Interviewer: The target is YwzG, a putative DNA-binding protein from Chloroflexota. Its sequence is: MTKINRELMKGSIELILLAVLEHEPMYGYQIAKEVKASSRQILQLKEGSLYPALHRLEQAGLVVSTWQTRDDGAPRRYYRLTPLGREEVKARRAEWQTFTSAVEGVLRHA

The starting antibody Fv is: VH: EVQLVQSGAEVKKPGSSVKVSCKASGGTFRTWAISWVRQAPGQGLEWMGGIIPMDLKTNYAQKFQGRVTITADESTSTAYMELSSLRSEDTAVYYCARIELEDDGDYGALDSWGQGTLVTVSS VL: NFMLTQPHSVSESPGKTVTISCTRSSGSIDDNDVYWYQQRPGSAPTTVIYRDDKRPSGVPDRFSGSIDSSSNSASLTISGLKTEDEADYYCQSDGDDEWILVFGGGTKLTVL

Predicted starting complex, target first:
Amino acid sequence: MTKINRELMKGSIELILLAVLEHEPMYGYQIAKEVKASSRQILQLKEGSLYPALHRLEQAGLVVSTWQTRDDGAPRRYYRLTPLGREEVKARRAEWQTFTSAVEGVLRHA
Amino acid sequence: EVQLVQSGAEVKKPGSSVKVSCKASGGTFRTWAISWVRQAPGQGLEWMGGIIPMDLKTNYAQKFQGRVTITADESTSTAYMELSSLRSEDTAVYYCARIELEDDGDYGALDSWGQGTLVTVSS
Amino acid sequence: NFMLTQPHSVSESPGKTVTISCTRSSGSIDDNDVYWYQQRPGSAPTTVIYRDDKRPSGVPDRFSGSIDSSSNSASLTISGLKTEDEADYYCQSDGDDEWILVFGGGTKLTVL
């Protein structure tokens, strides 16, 4: 299984979290599962990376969280995008597209 | 500066339960992971499970699934471990230990440990 | 779901070098960080190596960690052995997909 470089993941994790939360509110474990599934098992977010990033996004006002009790009785902290967060994911998606296109250009001529 | 202070030693009878507390100070409890690790006399370290107070996400070692319950109270910065259906084999020192979650690593080291709580199970 | 295997004991003279191995039974040692803990009798463990090869503040540079991908193992190396290094040493790593921690069985280091 291909493992993504730790520094590349670190630089991408916030965009990944914002993009996943565009679909619906999710709790931490659900987010990790969705990222893994959507990336065909390549992107595996562990709690050590996931929760500090969610905390930073919350501190920045891009996501908010609420406690909700699941059908199994266990409380879960659900994260959702704020209006500012929805704007931010659009901006960061555009930045990512620009960056990846530039890098691909260099790689083709190397 | 980070300190984990555990509740005192306990003597229990087989079949009963024990609940050990772990009060944290000197940091941001919410962004930690708290693990419970035990050590029977003359034996090695054994991870029992842990909790992430930010999300109350718990996970337990397969061996203890069904007997252990780990909880946390962010308002008091305290984690708890309850072990039920005690047997003599559960005689051990029980440690709480913290991982400060960092965005450039997996779970990080267990870098602060409580003093340990001796639980003795005898008839 | 995996095991970490350590030698039960090692011994060496003061001033010499000892290496303690930690072999992972399944999954890749490369995919998860390895941590090393020192435990003296009657005390809680303390971290001597984190993230494979890094030392916390206060840990002497004679403690070093390394990974051998081909044998799926990690090693703790202690050079310039001192009698104060006599302790139990545990490696620890994580599961691939879930938050689970696994400790090695522990190695008793005797400094003769």

Where does it sit on the target?

Designer: It covers a largely helical surface around target E47, Y51 and H55, extending to strand residues W67 and R77 and to basic residues such as R6 and K46. All the structures and binding effects we discuss are computed predictions rather than measurements. Antibody residues carry a VH or VL label, and the rest are the target's. Numbering runs sequentially along each chain.

Interviewer: What happens with VH D106E and VL D30I?

Designer: This candidate is expected to be a comparable binder, so the start remains the parent sequence, the best so far, on which changes are made. The longer acid at VH 106 keeps the salt bridge to K46, and VL 30 makes no lasting contact either way.

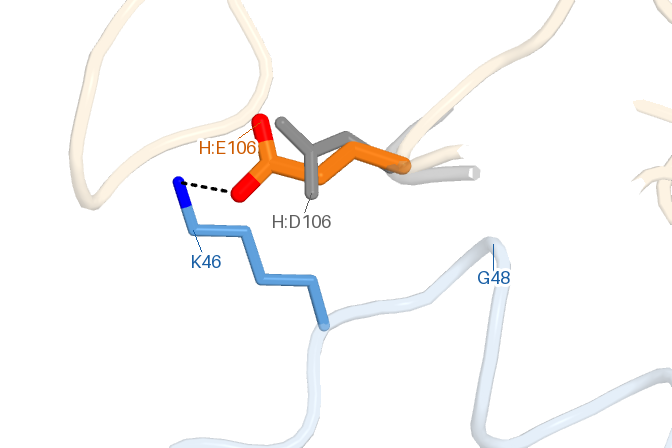
VH D106E is shown near K46 and G48, with the old side chain gray, the new one orange and target residues blue. The close-ups each come from a single predicted structure, whose polar contacts are dashed; the text follows the consensus of the predictions, so the two can differ.

Interviewer: And VH R30Y?

Designer: Predicted binding is about the same, and the change is not kept. Arginine forms a salt bridge with E58 but lies near the positive R77. Tyrosine instead rests against H55 and R77 and hydrogen-bonds to the latter, apparently an even trade.

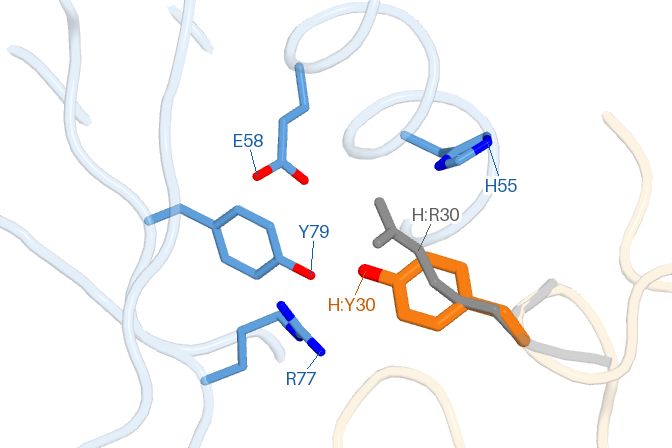
VH R30Y is shown with target H55, E58, R77 and Y79.

Interviewer: What about VH P53L, in CDR-H2?

Designer: It is expected to be a stronger binder and becomes the parent sequence. Proline only grazes W67 and leucine has no steady partner, so the benefit is probably indirect, perhaps from freeing the loop's backbone. VH D103 now meets P52 and VH Y107 meets G48, although VH M54 leaves Y79 and VH Y107 loses its hydrogen bond to E47.

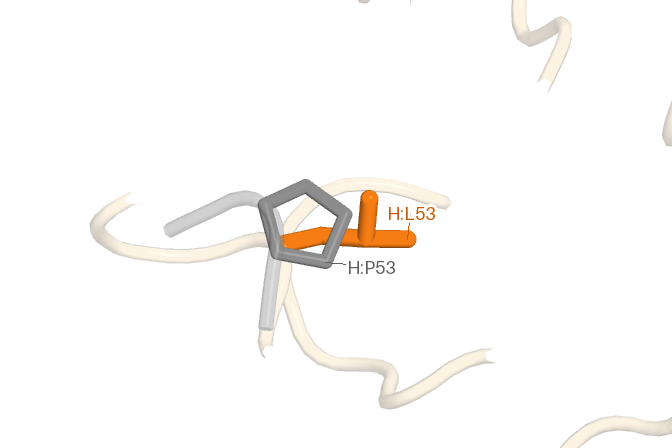
VH P53L is shown with no target residue near enough to draw.

Interviewer: How does VL D30A fare?

Designer: The prediction is essentially unchanged, and the parent sequence stays. Both side chains merely brush K3 from CDR-L1, and the contacts gained and lost elsewhere seem to balance.

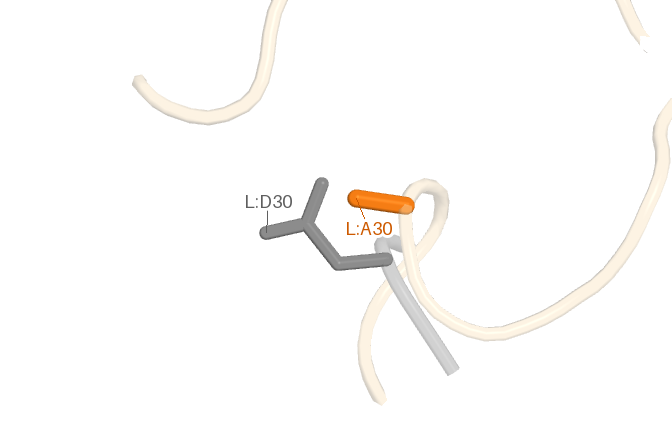
VL D30A is shown with no target residue in drawing range.

Interviewer: Suppose VH E102Q comes with VL D96W.

Designer: A weaker binder is expected, so both are dropped. The original acids lie at the fringe, VH E102 by S49 and P52, and VL D96 by K46. The candidate cannot be placed reliably on the target, which leaves the cause unresolved.

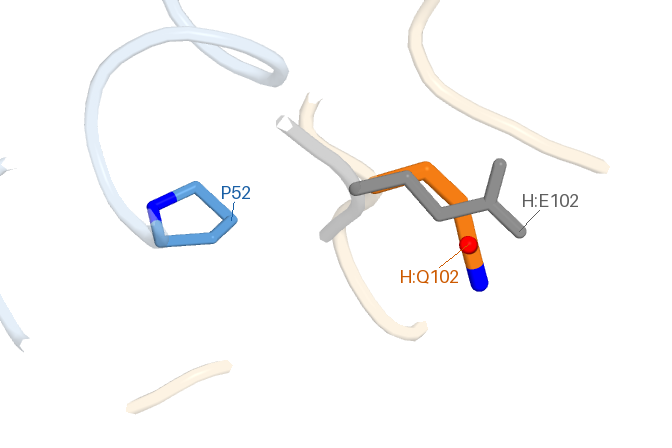
VH E102Q is shown beside target P52.

Interviewer: What of VH R30S, I52F and L56F together?

Designer: They are expected to give a similar binder, and the parent sequence stands. Serine gives up the E58 salt bridge. VH F52 reaches E47 as well as Y51, while VH F56 lies against W67 as leucine does. Gains may be cancelling a loss, but this candidate cannot separate them.

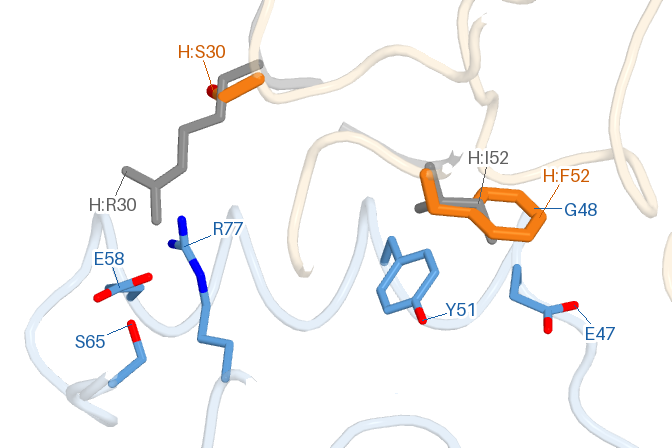
VH I52F and R30S are shown with target E47, G48, Y51, E58, S65 and R77.

Interviewer: And VH L56F and K57Y with VL D97E?

Designer: This candidate is expected to be a stronger binder, and all three changes carry forward. VH K57 pairs with E47 but sits near the like-charged R76; tyrosine instead settles against the rings of Y27 and Y29. VH F56 keeps the W67 contact, and VL E97 retains the K36 salt bridge while adding a backbone hydrogen bond to Y29.

The pose also shifts. VH D55 gains hydrogen bonds to the backbone of G28 and R77, and VH E74 pairs with R77, while VH D103 loses its bridge to target R56. Matching rings to an aromatic patch plausibly helps, though no single change can take the credit.

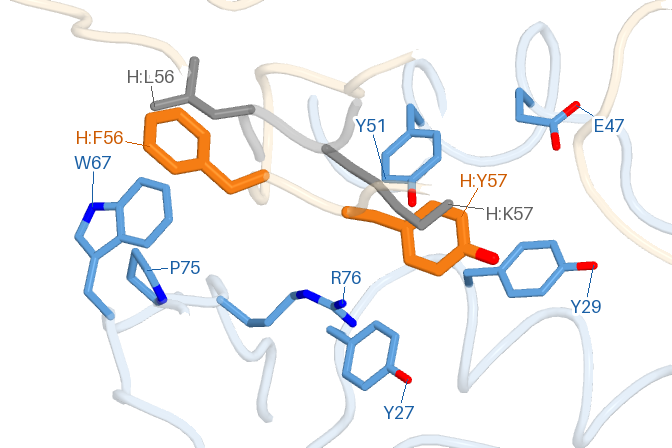
VH K57Y and L56F are shown with target Y27, Y29, E47, Y51, W67, P75 and R76.

Interviewer: What does VH I52F do alone?

Designer: A stronger binder is predicted, making this the new parent sequence. Phenylalanine touches E47 and Y51, just as isoleucine does in this pose, but its broad ring may fill the space better. Nearby, VH R30 and M54 gain hydrogen bonds to Y79, and VH T31 meets H55 as VH E102 lets go of it.

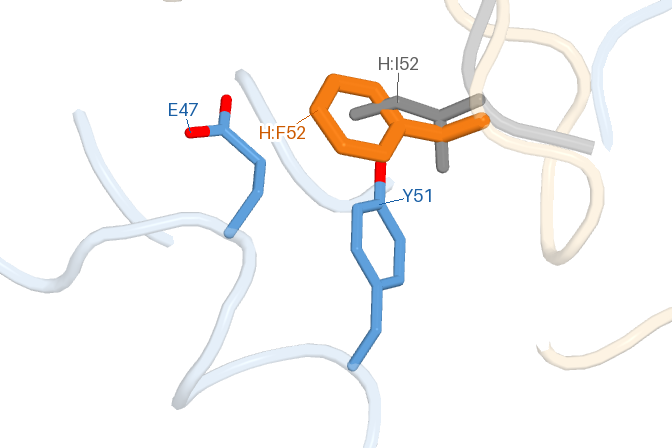
VH I52F is shown with target E47 and Y51.

Interviewer: How about VH L53E and D106Q with VL D96Q?

Designer: That is expected to be a far weaker binder and is set aside. VH D106 has a salt bridge to R6 and a backbone hydrogen bond with G48; glutamine only leans against R6. The other two positions stay marginal, while the hydrogen bonds from VH R30 and M54 to Y79 disappear. Losses in either region could be responsible.

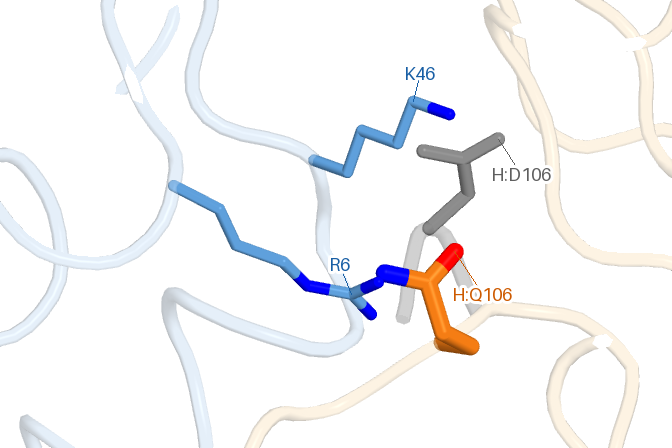
VH D106Q is shown with target R6 and K46.

Interviewer: And VH R30S with VL N32D and E97D?

Designer: We expect a much weaker binder, so none is kept. VL D32 turns a hydrogen bond with K46 into a salt bridge, but the shorter VL D97 no longer holds K36. Serine at VH 30 abandons E58, R77 and Y79, and VH M54 also loses Y79. The new bridge apparently cannot compensate.

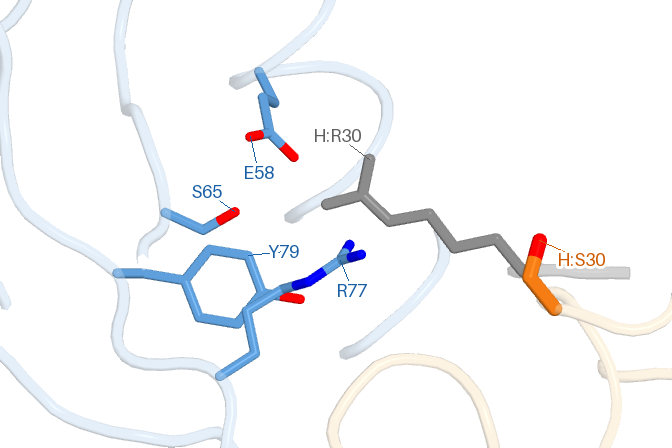
VH R30S is shown with target E58, S65, R77 and Y79.

Interviewer: What follows from VL D33Q?

Designer: It is expected to be a weaker binder, and aspartate stays. This CDR-L1 acid forms a salt bridge with R6, which neutral glutamine scarcely reaches. VH D106 also loses its backbone bond with G48. Negative charge seems useful beside R6.

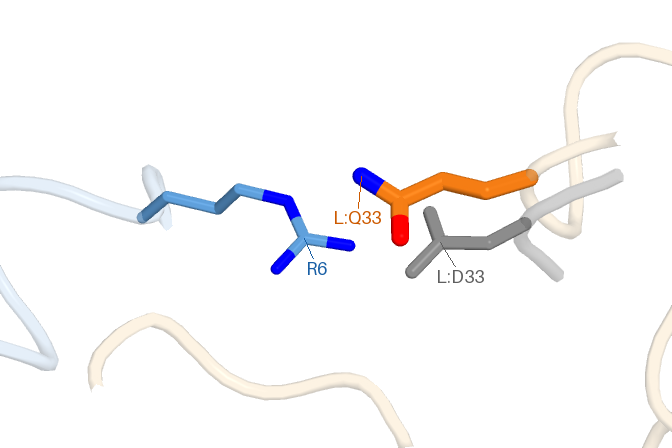
VL D33Q is shown beside target R6.

Interviewer: Consider VH R30S, M54I and F56R.

Designer: The prediction is a far weaker binder, leaving the parent sequence in place. Besides removing the arginine that pairs with E58, this replaces the methionine nestled among Y51, H55 and Y79, and the ring against W67. No dependable pose emerges, so the new contacts are unknown.

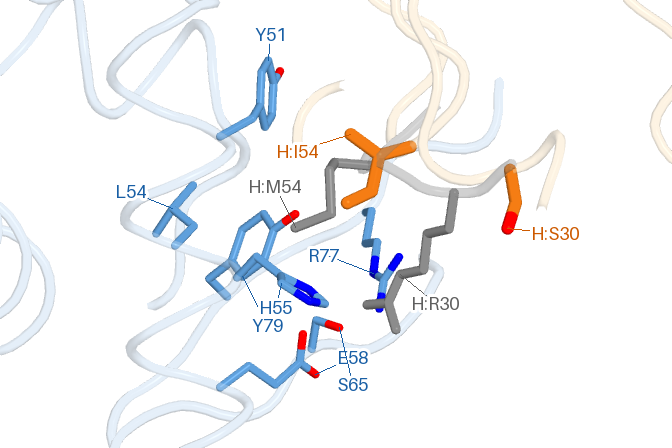
VH M54I and R30S are shown with target Y51, L54, H55, E58, S65, R77 and Y79.

Interviewer: What about VH R30S by itself?

Designer: Even alone, it is expected to give a far weaker binder, so arginine remains. Serine loses the E58 salt bridge, the contact with R77 and the hydrogen bond to Y79, and VH M54 comes away from Y79 too. The earlier candidate with VH I52F and L56F may tolerate serine because arginine does less in that pose, or because those changes offset the loss.

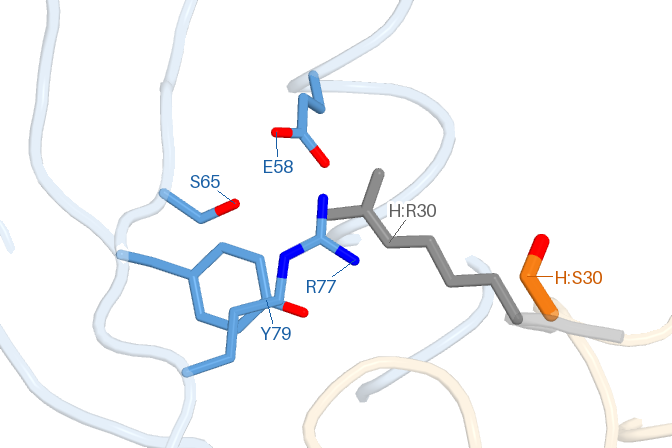
VH R30S is shown among target E58, S65, R77 and Y79.

Interviewer: And VH D55T, D104T and D106S?

Designer: A much weaker binder is expected, and all are discarded. In the parent sequence, VH D55 hydrogen-bonds to Y51 and the backbone of G28 and R77, while VH D104 and D106 pair with K10 and R6 respectively. Removing these acids plausibly disturbs both regions, but the candidate's placement is too uncertain to tell.

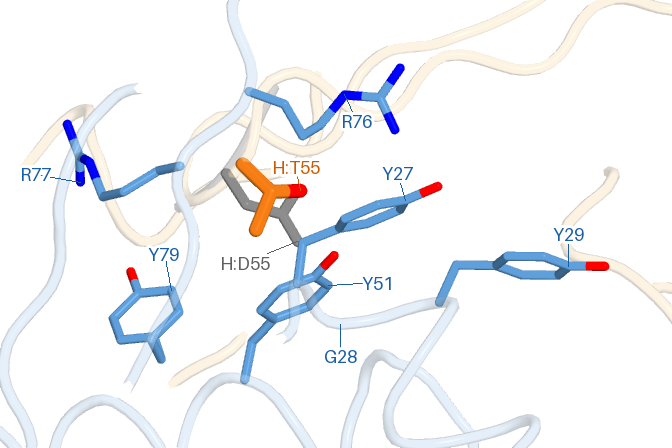
VH D55T, overlaid on the parent sequence's pose, is shown with target Y27, G28, Y29, Y51, R76, R77 and Y79.

Interviewer: How do VH R30S, M54I and E102D fare?

Designer: This is also expected to be a far weaker binder and is not kept. VH R30 and M54 are well engaged in the parent sequence, whereas VH E102 only skims G48, S49 and P52. There is no trustworthy new pose. Serine alone could explain the drop, so isoleucine's own effect remains unknown.

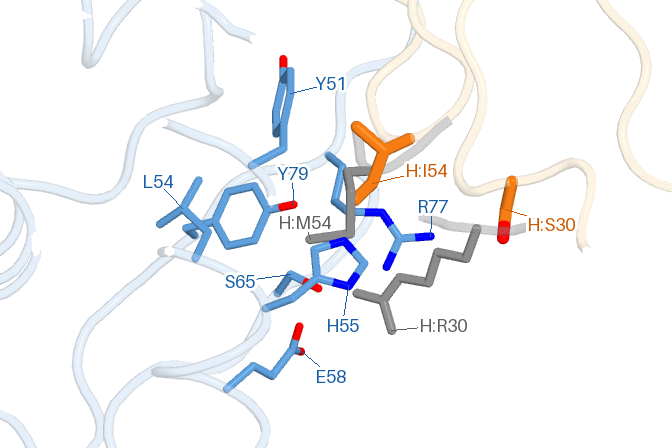
VH M54I and R30S are shown among target Y51, L54, H55, E58, S65, R77 and Y79.

Interviewer: What about VH E102D with VL I100K?

Designer: The pair is expected to make a stronger binder and enters the parent sequence. Their own contacts do not explain it: VH D102 just grazes P52, and neither residue at VL 100 steadily touches the target. The effect may be indirect, since VH M54 gains contact with target L54 and VL E98 gains a backbone hydrogen bond to Y29, although some CDR-H3 contacts fade.

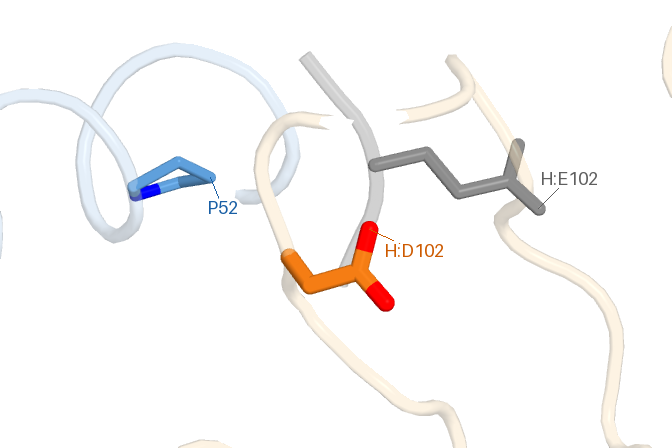
VH E102D is shown by target P52, with the earlier binder overlaid on the candidate's pose.

Interviewer: And VH F56L?

Designer: Returning to leucine is expected to give a far weaker binder, so phenylalanine stays. Both touch W67 and P75, though VH M54 loses target L54. That hardly explains so large a drop; perhaps the flat ring fits W67 better and steadies the loop.

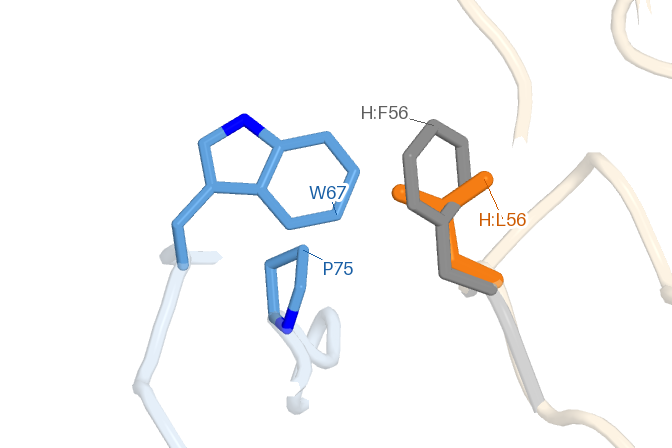
VH F56L is shown with target W67 and P75.

Interviewer: Which design comes out best overall?

Designer: It carries VH I52F, P53L, L56F, K57Y and E102D with VL D97E and I100K. It is expected to be a far stronger binder than the start, with a confidently predicted interface. Its sequence is: VH: EVQLVQSGAEVKKPGSSVKVSCKASGGTFRTWAISWVRQAPGQGLEWMGGIFLMDFYTNYAQKFQGRVTITADESTSTAYMELSSLRSEDTAVYYCARIELDDDGDYGALDSWGQGTLVTVSS VL: NFMLTQPHSVSESPGKTVTISCTRSSGSIDDNDVYWYQQRPGSAPTTVIYRDDKRPSGVPDRFSGSIDSSSNSASLTISGLKTEDEADYYCQSDGDEEWKLVFGGGTKLTVL

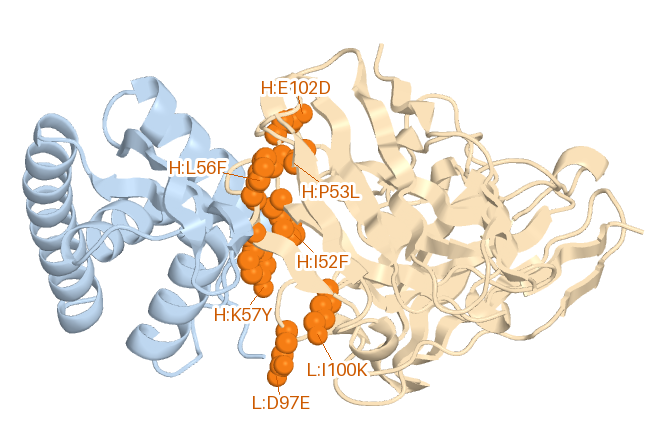
The whole complex is shown with the target pale blue, the binder pale orange and side chains that differ from the start as orange spheres.

Interviewer: So what does this target want from a binder?

Designer: The predictions favor an aromatic CDR-H2, with phenylalanine at VH 52 against E47 and Y51, and at VH 56 against W67 and P75. They also favor leucine over proline at VH 53, arginine at VH 30 reaching E58 and Y79, and an acid at VL 33 near R6. Single changes support each of these.

Less directly, they favor tyrosine at VH 57 beside Y27 and Y29, flexible methionine at VH 54, hydrogen-bonding aspartate at VH 55, and an acid at VH 106 facing R6 and K10. VL W99, never varied, lies against a broad patch that includes Y29, L50 and Y51.

They argue against shrinking VH 30 to serine or VH 56 to leucine in this pose, and against neutralizing the acids that face the target's basic residues.